# Side-chain swaps in a minibinder against a Gemmataceae TIGR03066 protein

The target was a TIGR03066 family protein from Gemmataceae, or possibly one domain of it.

Target sequence: MKRFAAVVIALAVVGIARAEEKANPTGTWKWTTEFGGKKRETTLKLKLEGDKLTGSMPGRQNTETKIENGTFKNGEVSFTVTREFQGNKVTSKYTAKITGDTMKGTIETERDGKTQKRDFEAKRATD

Starting minibinder: GEDEEELDVDEMLEFIIYLEFIVKEDEEGGEGALSNEEEIQQAIQLAEPLEEAVEELEDEDDKRILKRILRKIRRKLRRKLRRLSQ

Predicted starting complex, target first:
């Protein structure tokens, strides 16, 4: 029995012309992850200052997880997030292409040399 | 709000997604995502405290769903560990 992540719907019409000229990662981005048939929204805040990409994933009570190793090049963002829970550590690498108000790419989670990849598609939200 | 949250579901999901991937690869009879006893024990050491943390969640649907996922993961990990230890 297999459970599928949210279906990737390609909406190329909205962002094609903008993405190739002036992709801008700065802003708030949101996407949905499904687990057990329930949807959960993830928020990512990014800021590009010069060539430096910084950001965070907000949590409850104004807690935030900062991204690391952020880059923005040729319309593509790349960064990592490391999470630690009771001595357990995983690292997730995000790589995605920005097309207008859409960010589409992959999340690669790694622990002890094992790698798991999944797709994600985020939409720009109001700050 | 003046909620006191000990655990953020977003933080837990990265660990749970990792565990589900490892177990899924093993269940499909493919490449050994859990290829030795140490890897299986490390996965169990992650899954057990996650199960405890899920019990503290306020959202009953989240709690029910995540408990089911983690229990399945733990059962498969324990079965795999027994096979490799014998």
């Amino acid at each position: 029995m297999k459970r599928f992540a949210a279906v990737v719907i390609a909406l190329a019409v909205v962002g094609i012309a903008r993405a190739e000229e002036k992709a801008n990662p700065t802003g708030t981005w949101k996407w949905t992850t499904e687990f057990g048939g329930k949807k959960r929204e993830t928020t990512l805040k990014l800021k590009l200052e010069g060539d430096k990409l910084t950001g965070s994933m907000p949590g409850r009570q104004n807690t935030e997880t900062k991204i690391e190793n952020g880059t923005f090049k040729n319309g593509e963002v790349s960064f990592t997030v490391t999470r630690e829970f009771q001595g357990n550590k995983v690292t997730s690498k995000y790589t995605a292409k920005i097309t207008g108000d859409t960010m589409k790419g992959t999340i690669e989670t790694e622990r002890d040399g094992k790698t798991q990849k999944r797709d994600f598609e985020a939409k720009r939200a109001t700050d | 709000g003046e909620d006191e949250e000990e655990l953020d579901v977003d933080e837990m999901l990265e660990f749970i997604i990792y565990l589900e991937f490892i177990v899924k690869e093993d269940e499909e009879g493919g490449e050994g995502a859990l290829s030795n006893e140490e890897e299986i024990q490390q996965a169990i050491q992650l899954a057990e405290p996650l199960e405890e943390a899920v019990e503290e969640l306020e959202d009953e649907d989240d709690k029910r769903i995540l408990k089911r996922i983690l229990r399945k993961i733990r059962r498969k990990l324990r079965r795999k560990l027994r096979r490799l230890s014998q």

All structures and binding changes described here came from computation, and none was observed experimentally.

## Phenylalanine in place of Tyr18

The first candidate put phenylalanine in place of Tyr18, in the binder's first helix, and the predicted outcome was an improvement in binding. The tyrosine had rested against the target's Thr109 and Arg111 and hydrogen-bonded to the Arg111 backbone. Phenylalanine gave up that bond but also reached Glu110, Lys114 and Gln116, suggesting that a ring without the hydroxyl settled better among these side chains. Elsewhere, binder Asp10 switched its salt bridge from target Arg40 to Arg60. This candidate became the current lead.

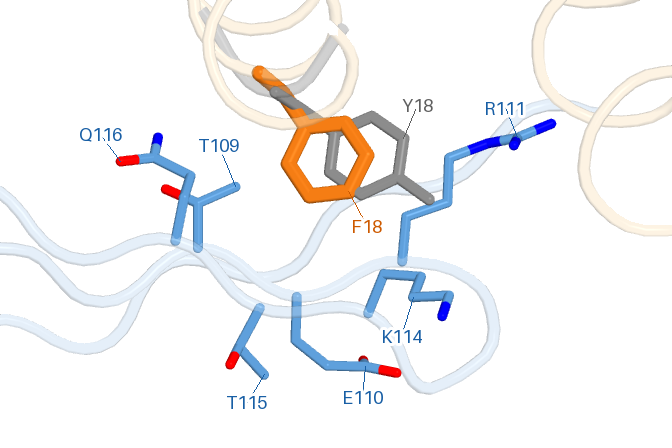
Phenylalanine in place of Tyr18 near target Thr109, Arg111, Lys114 and Gln116, with the old side chain gray, the new one orange and target residues blue. The close-ups each come from a single predicted structure, whose polar contacts are dashed; the text follows the consensus of the predictions, so the two can differ.

## Tyrosine in place of Val9, aspartate in place of Ile65

With tyrosine in place of Val9 and aspartate in place of Ile65, the binder was predicted to associate far less readily than the current lead. In the first helix, Tyr9 kept valine's contact with target Arg60 and added a hydrogen bond to Arg40. In the third, Asp65 lost isoleucine's contact with target Gly36 and only grazed Lys38. Salt bridges from binder Asp10 and Asp62 also disappeared. Either swap could have been responsible, and neither was kept.

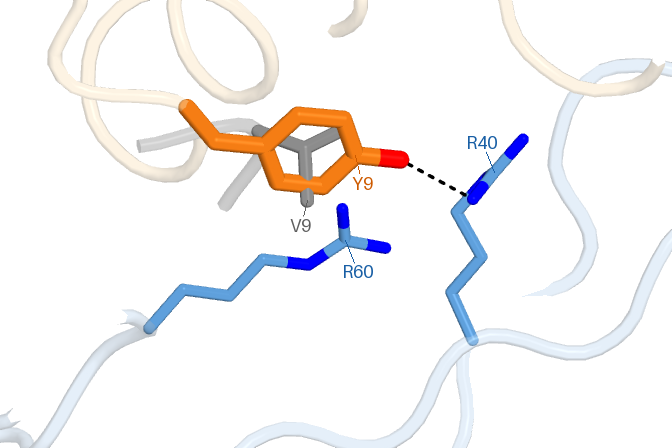
Tyrosine in place of Val9, with target Arg40 and Arg60.

## Asparagine in place of Asp8

Asparagine in place of Asp8, in the loop before the first helix, appeared detrimental to modelled binding and was dropped. The aspartate had hydrogen-bonded to the backbone of target Arg60, whereas asparagine merely brushed Gly59 and Arg60. The salt bridge from binder Asp10 to Arg60 went too. The two side chains are nearly the same size, so the negative charge probably helped hold this loop in position.

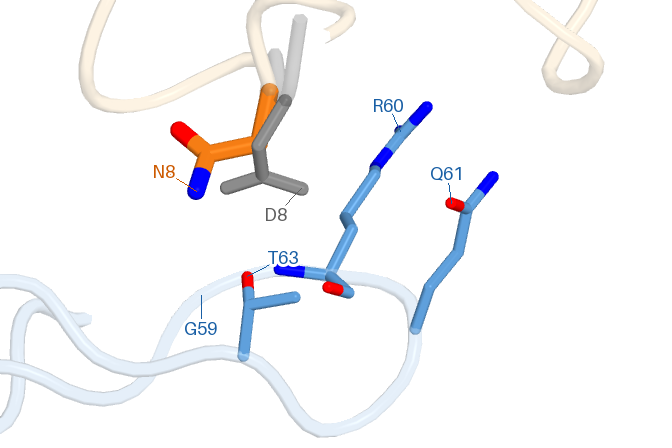
Asparagine in place of Asp8, beside target Gly59, Arg60, Gln61 and Thr63.

## Serine in place of Phe15

In silico, serine in place of Phe15 lowered affinity sharply, and the current lead stood. From the first helix, the phenylalanine had lain across the target's Arg83, Glu84, Phe85, Asn88, Lys89 and Val90. With serine there, the binder could not be placed reliably, so no new contacts could be read. A small polar side chain presumably could not replace the ring's broad, close fit.

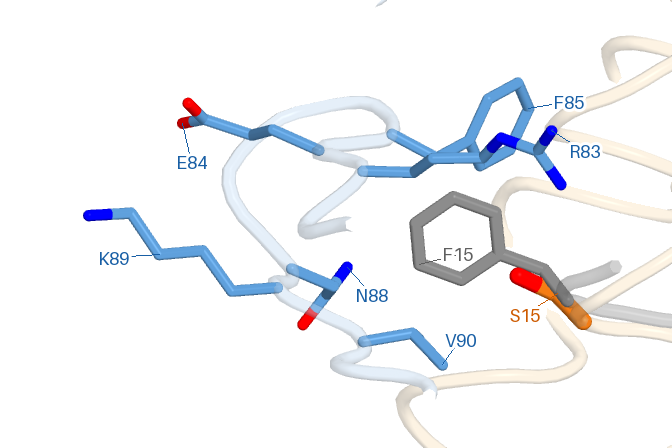
Serine in place of Phe15, with target Arg83, Phe85, Val90 and their neighbours.

## Leucine in place of Glu14

Leucine in place of Glu14, also in the first helix, sent predicted binding far below the current lead and was discarded. Glutamate had touched target Arg83 and formed a salt bridge with Arg118. Leucine still met Arg83 and picked up Val90, but could not pair with a charge. Extra hydrophobic contact seemed a poor exchange for an acid between arginines.

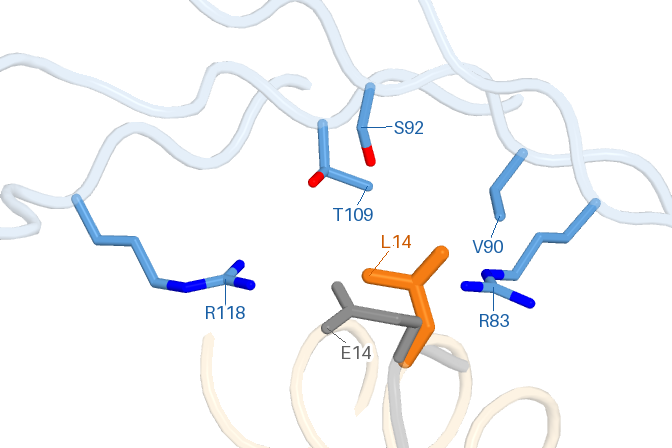
Leucine in place of Glu14, among target Arg83, Val90 and Arg118.

## Tyrosine in place of Phe15

With tyrosine in place of Phe15, computed affinity decreased steeply, and the swap was not kept. Of phenylalanine's partners on the target, tyrosine retained Phe85 and Val90 but lost Arg83, Glu84, Asn88 and Lys89. Binder Ala53 also came away from target Phe85. Taken with the serine result, this suggested a site closely matched to phenylalanine, where even an added hydroxyl disturbed the fit.

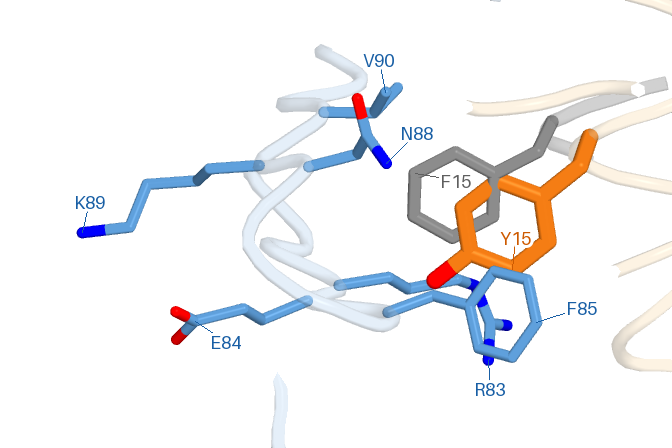
Tyrosine in place of Phe15, facing target Arg83, Phe85, Asn88 and Val90.

## Tyrosine in place of Glu6

The next candidate had tyrosine in place of Glu6, in the binder's opening loop, and the predicted result was a decline. Glutamate had hardly reached target Gln61, while tyrosine leaned on both Gln61 and Thr63. However, binder Asp10 lost its salt bridge to target Arg60. The ring may have shifted the loop, or the missing charge may have mattered near this basic surface. Glu6 stayed.

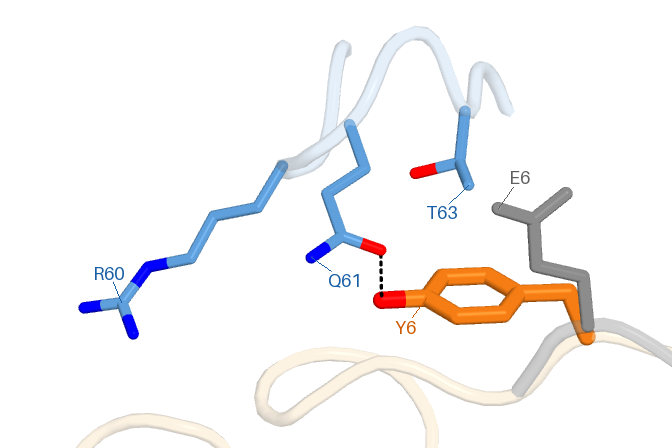
Tyrosine in place of Glu6, near target Arg60, Gln61 and Thr63.

## Tryptophan in place of Phe21

The variant with tryptophan in place of Phe21 was expected to associate more readily than the current lead. From late in the first helix, phenylalanine had contacted only target Gln116. The larger indole stretched along Lys114, Thr115 and Gln116, so this strand apparently had room for more aromatic surface. Farther off, binder Asp8 gained contact with target Thr63, and binder Asp10 a hydrogen bond to the Arg60 backbone. This candidate became the current lead.

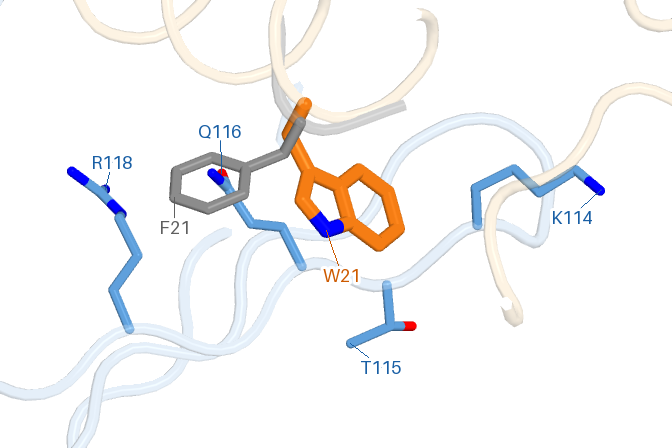
Tryptophan in place of Phe21, along target Lys114, Thr115 and Gln116.

## Asparagine in place of Gly32

Asparagine in place of Gly32, in the loop after the first helix, appeared inconsequential for predicted binding. Glycine had only skimmed target Lys114, whereas asparagine lay against it and hydrogen-bonded to the Thr115 backbone. Those gains may have been offset by losses, including the contact between binder Glu39 and Lys114. The current lead kept its glycine.

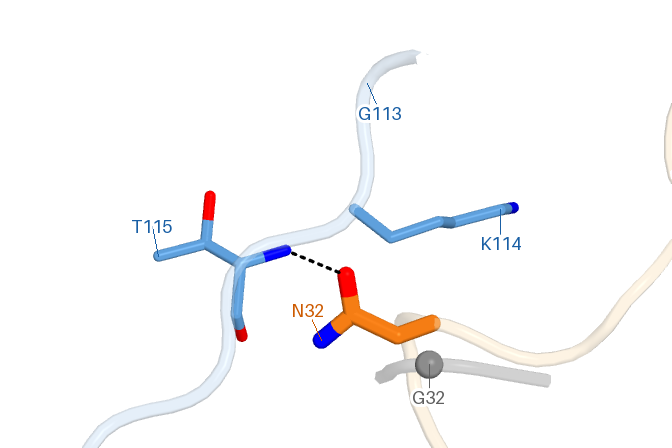
Asparagine in place of Gly32, next to target Gly113, Lys114 and Thr115.

## Arginine in place of Leu46

In the model, arginine in place of Leu46, in the second helix, lowered affinity. Leucine had nestled against target Asn88 and Arg111. Arginine made a hydrogen bond to Asn88 and a salt bridge to Asp112, but brought its positive charge close to Arg111. That repulsion, along with binder Asp10 losing its bonds to target Arg60, plausibly outweighed the gains. Leucine was retained.

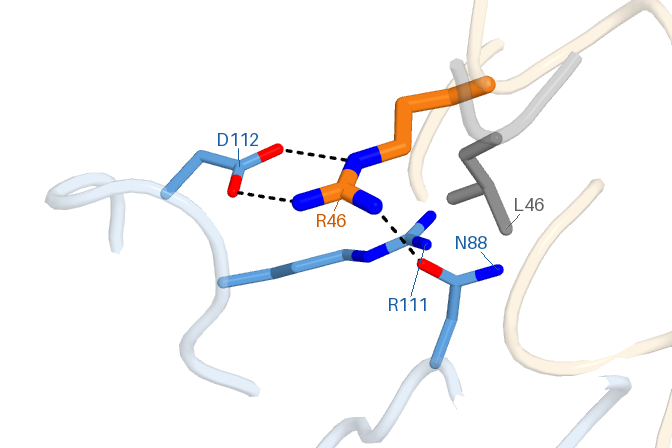
Arginine in place of Leu46, with target Asn88, Arg111 and Asp112.

## Tryptophan in place of Val9

Tryptophan in place of Val9 took predicted binding down heavily against the current lead and was set aside. Valine had made only glancing contact with target Arg60, while tryptophan pressed against both Arg40 and Arg60, so the contacts did not explain the loss. The earlier candidate with Tyr9 had also fared badly, albeit with a second swap, hinting that bulk was unwelcome here.

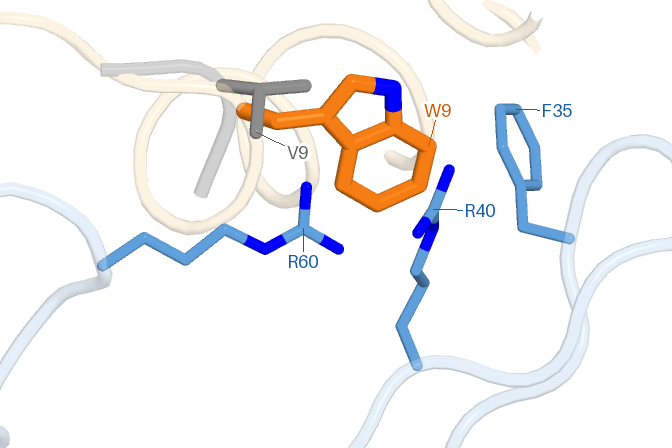
Tryptophan in place of Val9, near target Phe35, Arg40 and Arg60.

## Glutamine in place of Leu13, valine in place of Ile17

With glutamine in place of Leu13 and valine in place of Ile17, both in the first helix, computed affinity decreased. Gln13 kept leucine's contact with target Phe35 but lost Arg40, while Val17 touched Phe35 and Arg118 as isoleucine had. Binder Ile69 slipped off Phe35, and salt bridges to target Arg60 and Lys38 were lost. Looser packing around Phe35 was a possible cause, though the swaps could not be separated. Neither was carried forward.

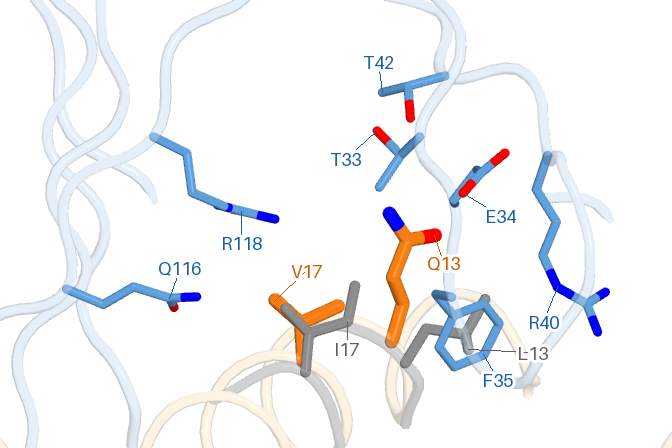
Glutamine in place of Leu13 and valine in place of Ile17, around target Phe35, Arg40 and Arg118.

## Glutamine in place of Phe18, lysine in place of Glu20

Another first-helix pair, glutamine in place of Phe18 and lysine in place of Glu20, gave a large predicted decline. Gln18 touched target Val90 and Thr109 but lost the ring's contacts with Arg111, Lys114 and Gln116. Lys20 found no lasting partner, where glutamate had met target Phe35. Both losing the ring and adding positive charge near a basic target could have hurt. The current lead was unchanged.

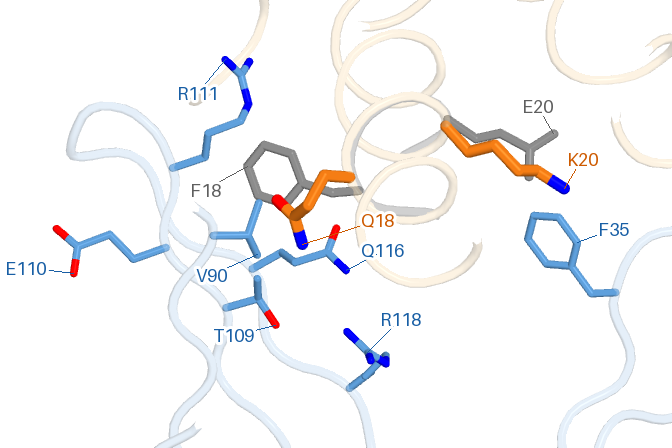
Glutamine in place of Phe18 and lysine in place of Glu20, with target Phe35, Thr109, Arg111 and Gln116.

## Glutamate in place of Leu13, asparagine in place of Ala43

A candidate with glutamate in place of Leu13 and asparagine in place of Ala43 was predicted to associate more readily than the current lead. Glu13 preserved leucine's contacts with target Phe35 and Arg40 and added salt bridges to Arg40 and Arg60, which neutral glutamine could not have made. In the second helix, Asn43 just reached target Arg111, where alanine had had no stable contact. The salt bridges offered the likelier explanation, but neither swap was tested alone. Both entered the current lead.

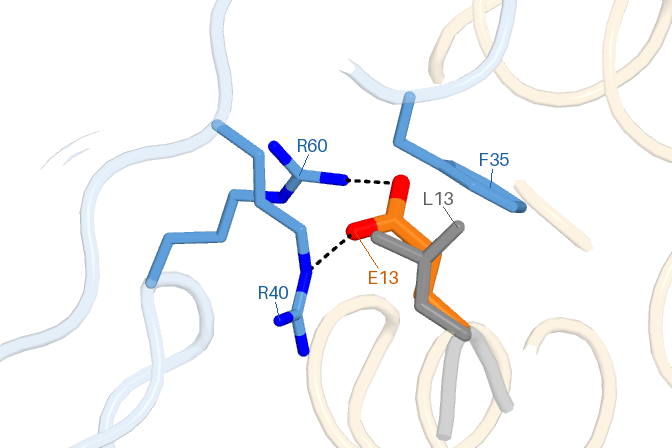
Glutamate in place of Leu13, with target Phe35, Arg40 and Arg60.

## Asparagine in place of Arg68

Asparagine in place of Arg68, in the third helix, seemed to make little difference to modelled binding. Neither side chain held a persistent contact with the target, which probably explained the indifference. The arginine stayed.

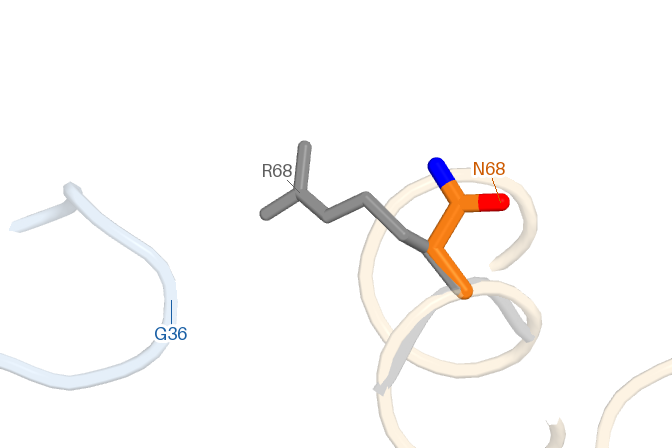
Asparagine in place of Arg68, shown with target Gly36.

## Aspartate in place of Glu11

In silico, aspartate in place of Glu11, in the first helix, left affinity essentially unaltered and was not adopted. The shorter acid lost a hydrogen bond to target Thr65 but kept its contact and salt bridge with Arg83. The charge pairing seemed to matter more than side-chain length.

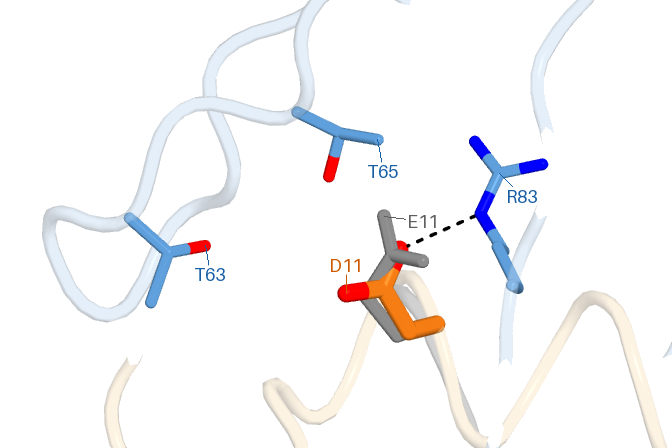
Aspartate in place of Glu11, near target Thr63, Thr65 and Arg83.

## Glutamate in place of Asp61

Glutamate in place of Asp61, in the third helix, left predicted binding about level with the current lead. Aspartate had scarcely contacted target Lys38, while the longer glutamate formed a salt bridge with it. Such a pair may be worth little if exposed to water. The swap was not kept.

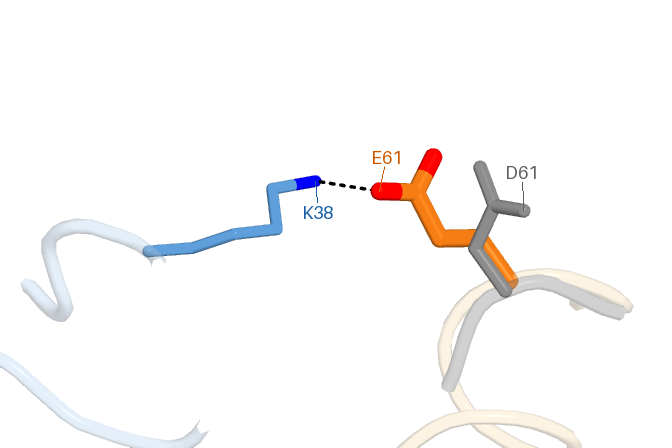
Glutamate in place of Asp61, beside target Lys38.

## The final design

The best design carried glutamate in place of Leu13, phenylalanine in place of Tyr18, tryptophan in place of Phe21 and asparagine in place of Ala43. It was predicted to bind far better than the starting binder, and its interface was modelled with confidence.

Final sequence: GEDEEELDVDEMEEFIIFLEWIVKEDEEGGEGALSNEEEIQQNIQLAEPLEEAVEELEDEDDKRILKRILRKIRRKLRRKLRRLSQ

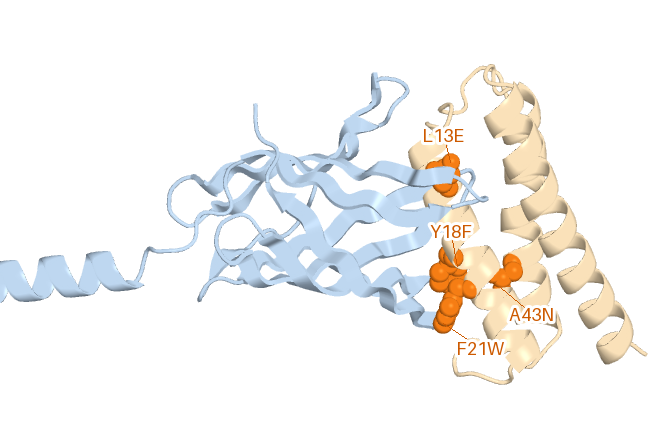
The final complex, with the target pale blue, the binder pale orange and the side chains that differ from the start as orange spheres.

## What the predictions favored

The binder's first helix carried most of the interface. The predictions favored phenylalanine specifically at position 15, against target Arg83 to Val90, phenylalanine at 18 near target Thr109 and Arg111, and tryptophan at 21 along target Lys114 to Gln116. Hydrophobic support came from binder Leu46 against target Asn88 and Arg111, and from binder Ile17, Leu66 and Ile69 around target Phe35.

They also favored an acidic stretch on the binder: Asp8 and Asp10 by the target's Arg60 loop, either acid at 11 for Arg83, Glu14 for Arg40 and Arg118, and probably Glu13 for Arg40 and Arg60. Binder positions 32, 61 and 68 tolerated the swaps tried. The changes to avoid were neutralizing Asp8 or Glu14, putting large aromatics at 6 or 9, adding a hydroxyl to the rings at 15 or 18, shrinking Phe15, and placing positive charge beside target Arg111.